The starting design is a 75-residue minibinder that sets two helices against the loops, strands and short helical stretches of a bacterial cupin type-2 domain-containing protein. Nothing here is measured: both the structures and the effects of mutations are computed predictions.

Target sequence: MLTRTLSDCEEFVAGDHTVLRELLHPDKQAAKVGYSLAHGKLAAGRRSKWHVLKSSEVYYFIAGEGTFAIDGERCSVTAGSMVYVPPGAKQSLENTGTGDVEFLCLVDPAWRMEDESILE

Starting binder sequence: SEEERALRELMAAARALLERYKAMPEITIQQVGYARQTARQIFKGKLTDQNRGLYEEFMRFVERRLREARAAEAQ

In silico complex, binder last:
């Protein structure tokens, strides 16, 4: 059985300045999946840098309030919101609430640093 | 065994990953931090005499790139 608990995952600051913990990555765990899964948070008053990823990405929001931008479109996100980011789309998340925005990211194919471009 | 095969596959993936990182001409401090954490995750609880050389090679790469990234930011 393969299991990982969030509190045991080491925190890191991503290139877009969100704070992440990677739960599952096929290059790091013996799991036969093509995608990766991470938990992320963004503190109140913060905005992620605009960035592009070659992979598709799905955000599922767990807590907080924010505005998600994809290219020229914006939407509000709250707990329970899902955002699909197509491959190659420019993206940014802004925390518009008073606590952390927390989310899961599913990235397919699995996230790799060479697939990300920071625009700022 | 299934466990031995899984470890062999994980070590082959770790080698491939290190080679991909080495091929990147520039790497940011954030990317180096991710690479360091990746090495620790891959080898946590799995470090053996057979794979210690790969782990040490990975960590030497990380330390070198960290020094290079910090030097670039200081200019």
């Amino acid at each position: 059985m393969l299991t990982r608990t969030l509190s045991d995952c080491e925190e890191f600051v991503a290139g877009d300045h969100t704070v992440l913990r990677e739960l599952l990555h096929p290059d790091k765990q013996a799991a036969k999946v093509g995608y990766s899964l991470a938990h992320g948070k963004l503190a109140a008053g913060r905005r992620s840098k605009w960035h592009v990823l070659k992979s598709s990405e799905v955000y599922y929001f767990i807590a907080g309030e924010g505005t998600f931008a994809i290219d020229g479109e914006r939407c509000s996100v709250t707990a329970g919101s899902m955002v699909y980011v197509p491959p190659g789309a420019k993206q940014s998340l802004e925390n518009t609430g008073t606590g952390d925005v927390e989310f899961l990211c599913l990235v397919d194919p699995a996230w790799r640093m060479e697939d990300e471009s920071i625009l700022e | 065994s299934e466990e031995e095969r899984a470890l062999r596959e994980l070590m082959a993936a770790a080698r491939a990953l290190l080679e991909r990182y080495k091929a990147m001409p520039e790497i940011t401090i954030q990317q180096v931090g991710y690479a360091r954490q990746t090495a620790r995750q891959i080898f946590k609880g799995k470090l053996t005499d057979q794979n210690r050389g790969l782990y040490e090679e990975f960590m030497r790469f990380v330390e070198r790139r960290l020094r290079e990234a910090r030097a670039a930011e200081a200019q």

On the binder's second helix, Tyr34 lies against target Phe12, Glu22, Trp111 and Met113 and hydrogen-bonds to Glu22 and Lys28. Binder Leu10, Thr38, Gln41 and Ile42 surround that lysine, while binder Tyr21, Met24 and Gln31 gather around target Met113. Salt bridges join binder Arg20 to target Glu114, and binder Arg40 to target Glu10.

Each variant mutates the binder and is compared with the template, the best design so far.

## Variant 1: positions 20 and 21

Methionine in place of Arg20 with glutamate in place of Tyr21 is predicted to be strongly deleterious. The binder can no longer be placed reliably. Its first helix gives up the salt bridge to target Glu114 and the aromatic cover for Met113, and either loss could matter.

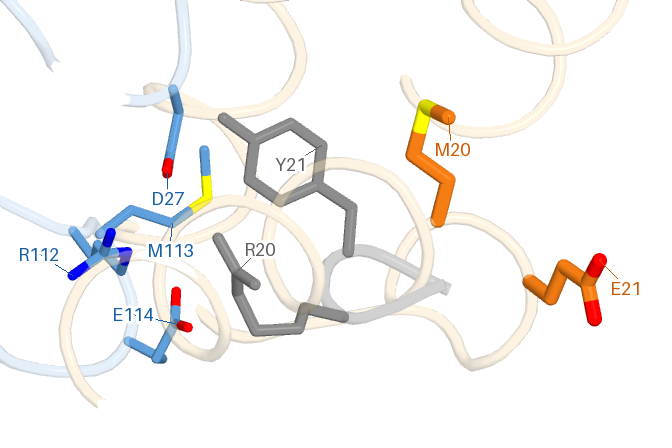
Met20 and Glu21, overlaid on the template's pose, by target Asp27, Arg112, Met113 and Glu114 (old side chains gray, new orange, target blue). Only one of the repeated predictions is pictured each time, with dashes for its possible hydrogen bonds; the text counts only contacts that most of the models share.

## Variant 2: positions 30 and 37

With asparagine in place of Gln30 and histidine in place of Gln37, predicted binding is reduced and the pose becomes uncertain. Gln30 only grazes the target, whereas Gln37 rests against target Glu10 and Phe12, where a rigid ring may fit less easily.

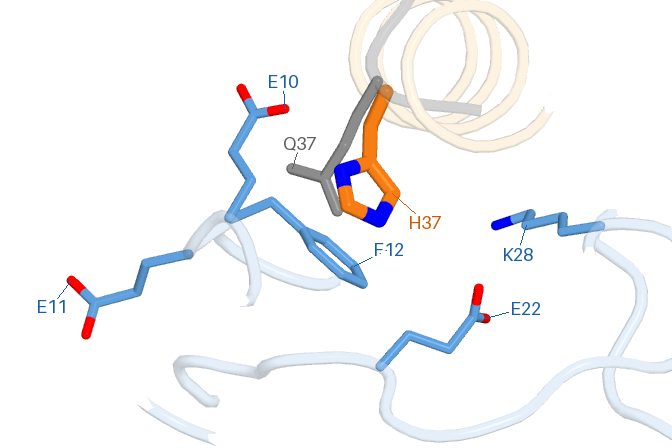
Histidine in place of Gln37, near target Glu10 and Phe12.

## Variant 3: positions 20 and 30

Valine in place of Arg20 and arginine in place of Gln30 make the modelled interaction much weaker, with no dependable pose. Valine cannot pair with target Glu114, and arginine may be awkward beside target Val13, Ala14 and His17.

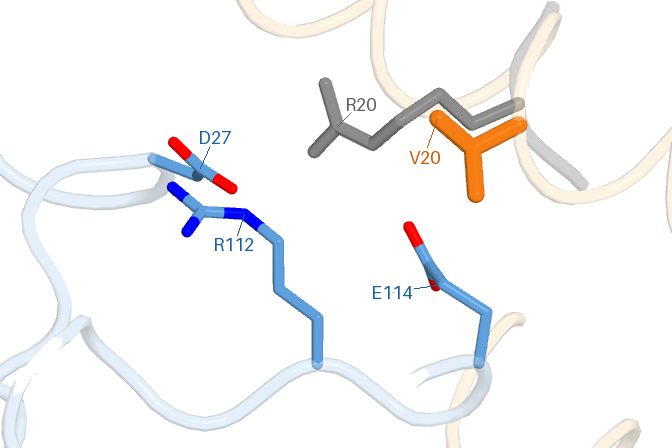
Valine in place of Arg20, overlaid on the template's pose, near target Arg112 and Glu114.

## Variant 4: positions 13 and 24

Leucine in place of Ala13 with alanine in place of Met24 is far inferior by the score, and the docking is unresolved. Ala13 has no lasting contact to lose, but truncating Met24 plausibly uncovers target Met113 and Glu114.

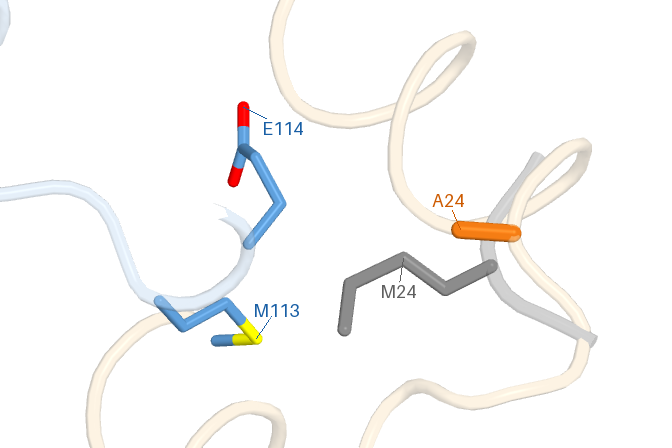
Alanine in place of Met24, overlaid on the template's pose, near target Met113 and Glu114.

## Variant 5: positions 6 and 20

Leucine in place of Ala6 and tryptophan in place of Arg20 sharply reduce predicted binding, leaving no trustworthy pose. Ala6 merely brushes target Ala30. At position 20, tryptophan offers bulk but no charge to complement target Glu114.

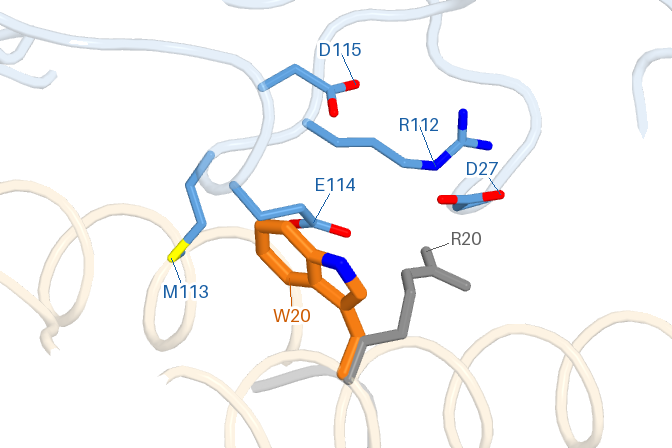
Tryptophan in place of Arg20, overlaid on the template's pose, near target Arg112 and Glu114.

## Variant 6: positions 10 and 42

Phenylalanine in place of Leu10 with methionine in place of Ile42 is predicted to be neutral. Both original residues touch target Lys28. Methionine keeps that contact and phenylalanine loses it, suggesting some latitude here. The template stays.

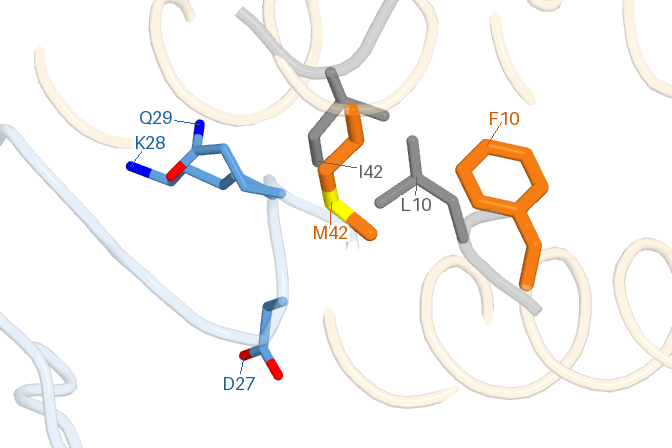
Binder mutations to Phe10 and Met42, with target Asp27, Lys28 and Gln29.

## Variant 7: positions 21 and 42

With glutamate in place of Tyr21 and lysine in place of Ile42, the modelled interaction gets far weaker and no clear pose emerges. Both mutations put charge at hydrophobic contacts, one by target Met113 and the other by target Lys28, which could repel a second lysine.

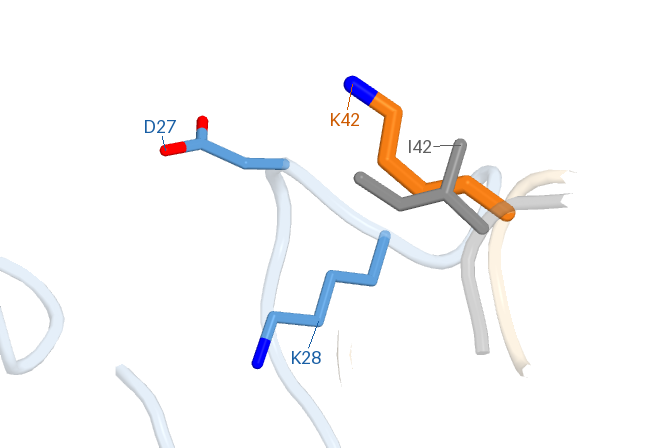
Lysine in place of Ile42, near target Asp27 and Lys28.

## Variant 8: positions 13 and 41

Arginine in place of Ala13 and glutamate in place of Gln41 greatly improve predicted binding. Where Gln41 leans on target Lys28, glutamate forms a salt bridge with target Arg4 and a hydrogen bond to the Glu10 backbone. Arg13 just reaches target Pro26, Asp27 and Gln29, and binder Arg36 now pairs with target Glu10. The contacts point toward the glutamate, but its effect is not isolated. Both mutations enter the template.

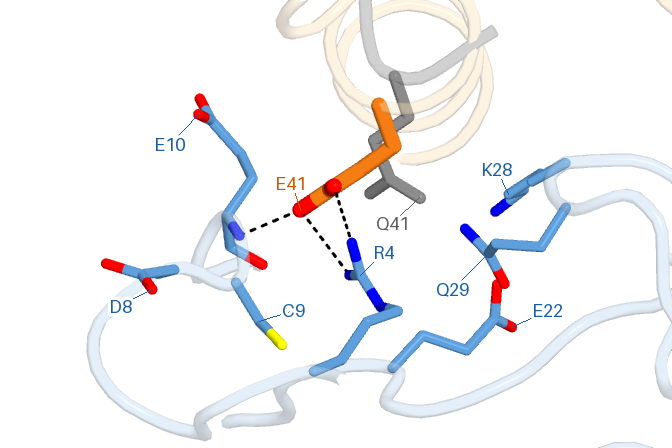
Glutamate in place of Gln41, near target Arg4, Glu10 and Lys28.

## Variant 9: positions 41 and 44

Aspartate in place of Glu41 and threonine in place of Lys44 leave predicted binding about unchanged, and neither is kept. The shorter acid bridges target Arg4 and Lys28. That gain may be offset by lost hydrogen bonds, from binder Lys44 to the target Asp8 backbone and from binder Tyr34 and Thr38 to target Lys28.

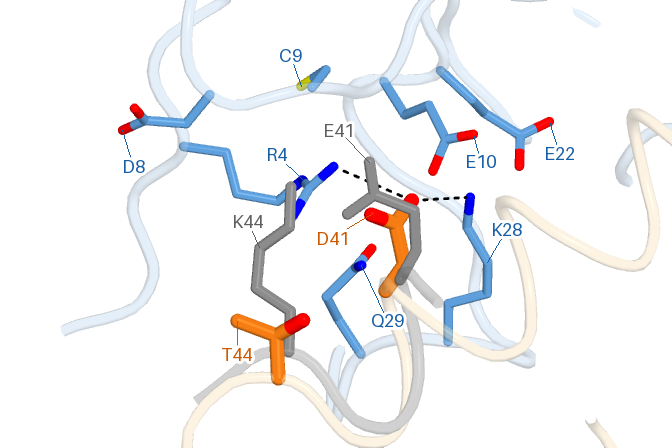
Binder mutations to Asp41 and Thr44, with target Arg4, Asp8 and Lys28.

## Variant 10: positions 34 and 41

Glutamate in place of Tyr34 with tyrosine in place of Glu41 is predicted to be severely deleterious, and the binder finds no settled position. The pair removes both the ring lodged among target Phe12, Trp111 and Met113 and the acid facing target Arg4.

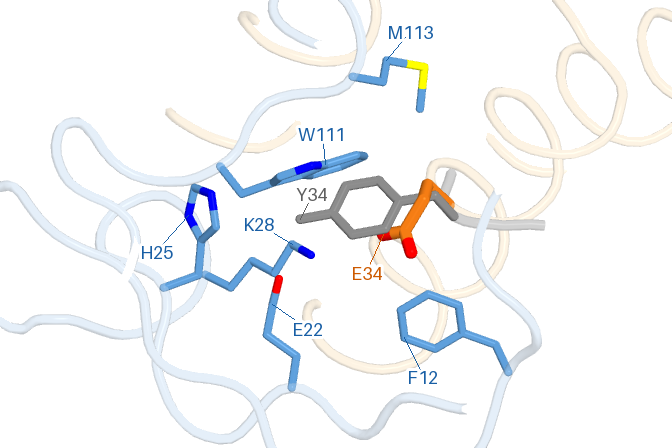
Glutamate in place of Tyr34, near target Phe12, Glu22, Trp111 and Met113.

## Variant 11: positions 26, 37 and 44

The variant with glycine in place of Glu26, histidine in place of Gln37 and arginine in place of Lys44 is inferior by the score. Histidine hydrogen-bonds to target Glu10 but drops glutamine's bond to Lys28, and binder Arg36 and Glu41 lose their links to Glu10. Arg44 lacks the lysine's bond to the target Asp8 backbone, while position 26 stays out of contact.

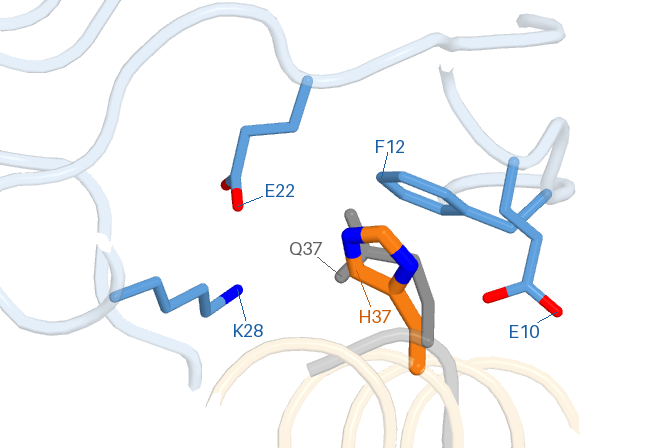
Histidine in place of Gln37, near target Glu10, Phe12 and Lys28.

## Variant 12: positions 13, 20 and 42

Leucine in place of Arg13, with glutamate in place of both Arg20 and Ile42, makes the modelled interaction much weaker. The pose is too uncertain to read, but a more acidic binder face probably suits target Asp27 and Glu114 poorly.

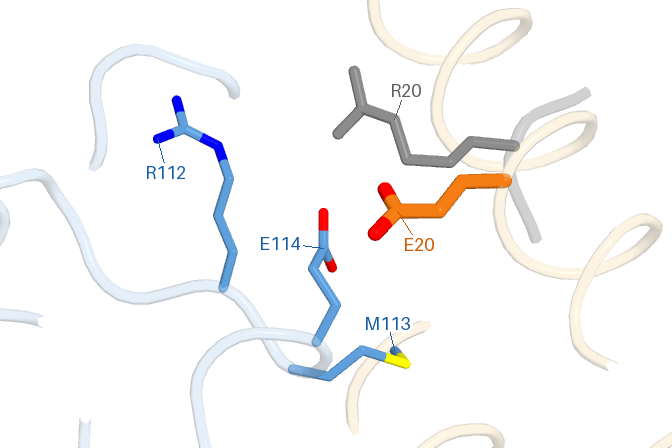
Glutamate in place of Arg20, overlaid on the template's pose, near target Arg112 and Glu114.

## Variant 13: positions 10 and 42

With lysine in place of Leu10 and valine in place of Ile42, predicted binding is greatly reduced. Valine still touches target Lys28, but position 10 disengages and binder Tyr34 loses its hydrogen bond to that residue. Salt bridges are both gained and lost elsewhere, so the contacts do not explain so large a drop.

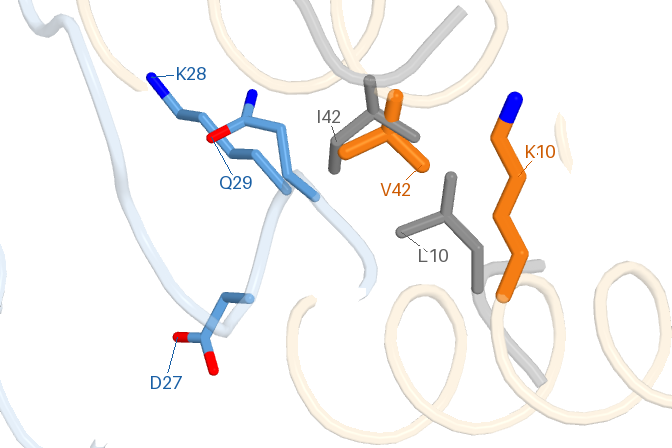
Binder mutations to Lys10 and Val42, with target Asp27, Lys28 and Gln29.

## Variant 14: positions 17, 37 and 44

Valine in place of Leu17, asparagine in place of Gln37 and arginine in place of Lys44 are together predicted to be beneficial. Valine makes a new contact with target Asp27, which binder Arg13 and Arg20 also engage. Asparagine retains the contacts with target Phe12 and Lys28 and hydrogen-bonds to the Glu10 backbone. Arg44 settles against target Asp8, keeping the backbone bond there. These gains apparently outweigh a few losses elsewhere, and all three mutations carry forward.

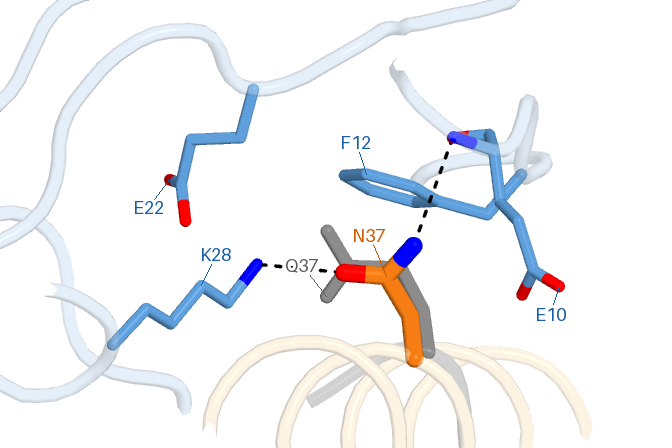
Asparagine in place of Gln37, near target Glu10, Phe12 and Lys28.

## Variant 15: positions 24 and 27

With isoleucine in place of Met24 and methionine in place of Ile27, the modelled interaction gets stronger. In this binder loop, position 24 keeps its contacts with target Met113 and Glu114, while the longer Met27 newly reaches Met113, probably burying more hydrophobic surface. This becomes the template.

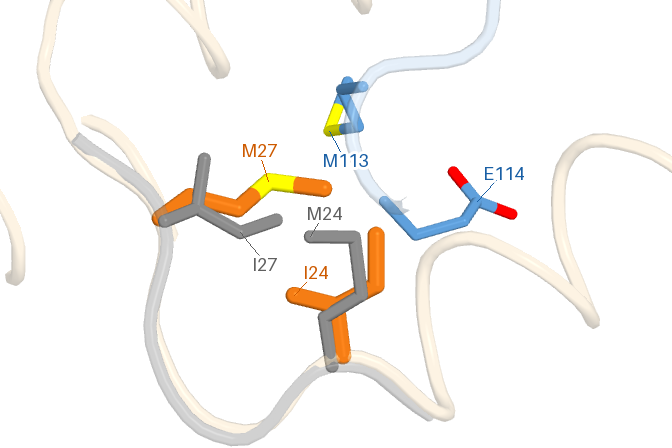
Binder mutations to Ile24 and Met27, with target Met113 and Glu114.

## Variant 16: positions 13 and 21

Phenylalanine in place of Arg13 with alanine in place of Tyr21 is far inferior by the score. Phenylalanine spreads across target Asp27, Lys28 and Gln29 but cannot supply arginine's hydrogen bond to the Asp27 backbone. Alanine falls short of target Met113.

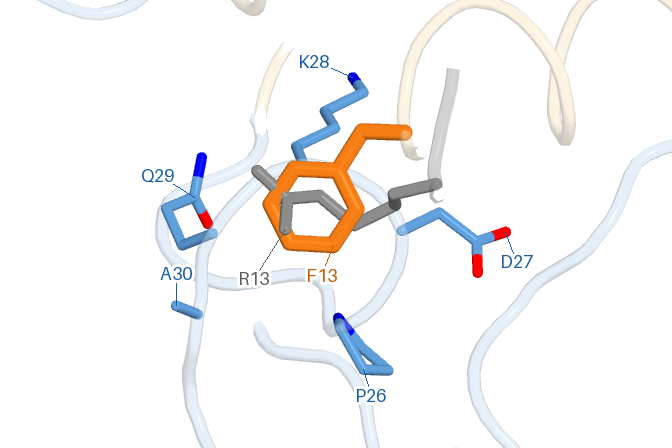
Phenylalanine in place of Arg13, near target Asp27, Lys28 and Gln29.

## Variant 17: positions 6 and 40

Glutamate in place of Ala6 and lysine in place of Arg40 are predicted to be neutral together, so the template stands. Position 6 remains off the interface. Lysine loses the salt bridge to target Glu10, perhaps compensated by binder Asn37, which now hydrogen-bonds to that glutamate.

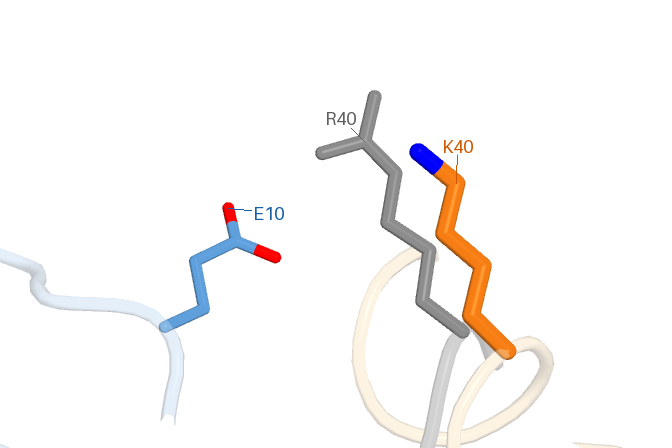
Lysine in place of Arg40, with target Glu10.

## Variant 18: positions 13, 21 and 41

Asparagine in place of Arg13, leucine in place of Tyr21 and arginine in place of Glu41 reduce predicted binding steeply. Asparagine still hydrogen-bonds to target Asp27, but leucine hardly reaches Met113, and the salt bridge with target Arg4 gives way to two neighbouring positive charges.

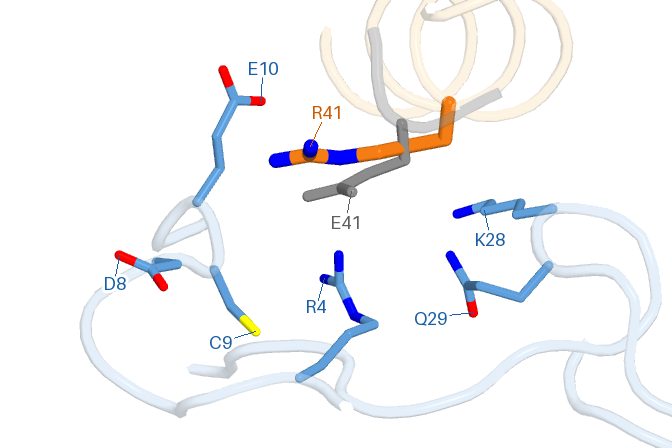
Arginine in place of Glu41, near target Arg4 and Lys28.

## Variant 19: positions 20 and 42

Glutamate in place of Arg20 with tyrosine in place of Ile42 is predicted to be strongly deleterious. Tyrosine engages target Asp27 and Lys28 more fully than isoleucine does. Glutamate pairs with target Arg112, but forfeits the bridges to Asp27 and Glu114 and sits near the latter's negative charge, which may be the greater cost.

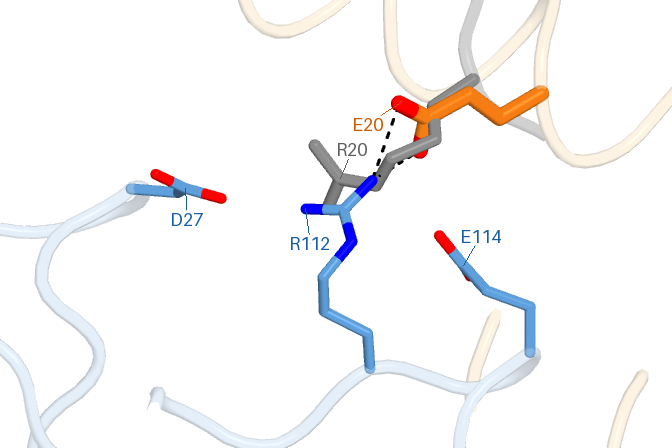
Glutamate in place of Arg20, near target Asp27, Arg112 and Glu114.

## What the target wants

The best design overall is variant 15, far superior to the start by the score. Its accumulated mutations give Arg13, Val17, Ile24, Met27, Asn37, Glu41 and Arg44.

Final binder sequence: SEEERALRELMARARAVLERYKAIPEMTIQQVGYARNTAREIFRGKLTDQNRGLYEEFMRFVERRLREARAAEAQ

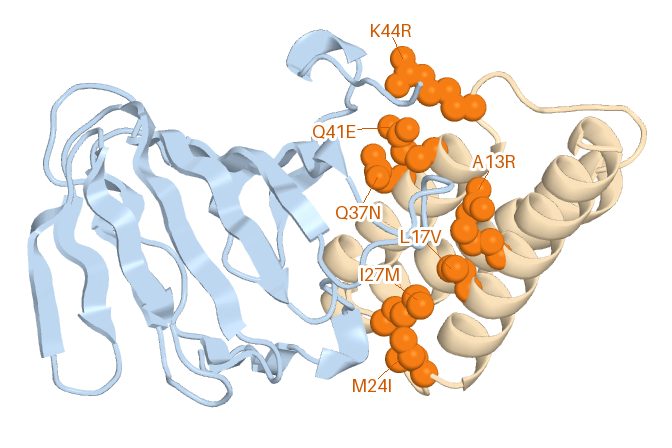
The final complex, with the target pale blue, the binder pale orange and side chains that differ from the start as orange spheres.

Because mutations always come in groups, single-position preferences are inferences. The predictions favor a hydrophobic centre, with binder Tyr34 against target Phe12 and Trp111 and hydrogen-bonded to Glu22, and binder Tyr21, Ile24 and Met27 covering target Met113.

Around that centre they favor complementary polar groups: arginine at binder position 20 for target Asp27 and Glu114, arginine at 13 for Asp27, and either glutamate or aspartate at 41 for target Arg4. An amide at 37 suits target Lys28, while valine at 17 and arginine at 44 add contacts with target Asp27 and Asp8, respectively.

The predictions disfavor variants that replace binder Arg20, strip the rings from Tyr21 or Tyr34, cut position 24 to alanine, put histidine at 37, remove the acid at 41 or place a charge at 42.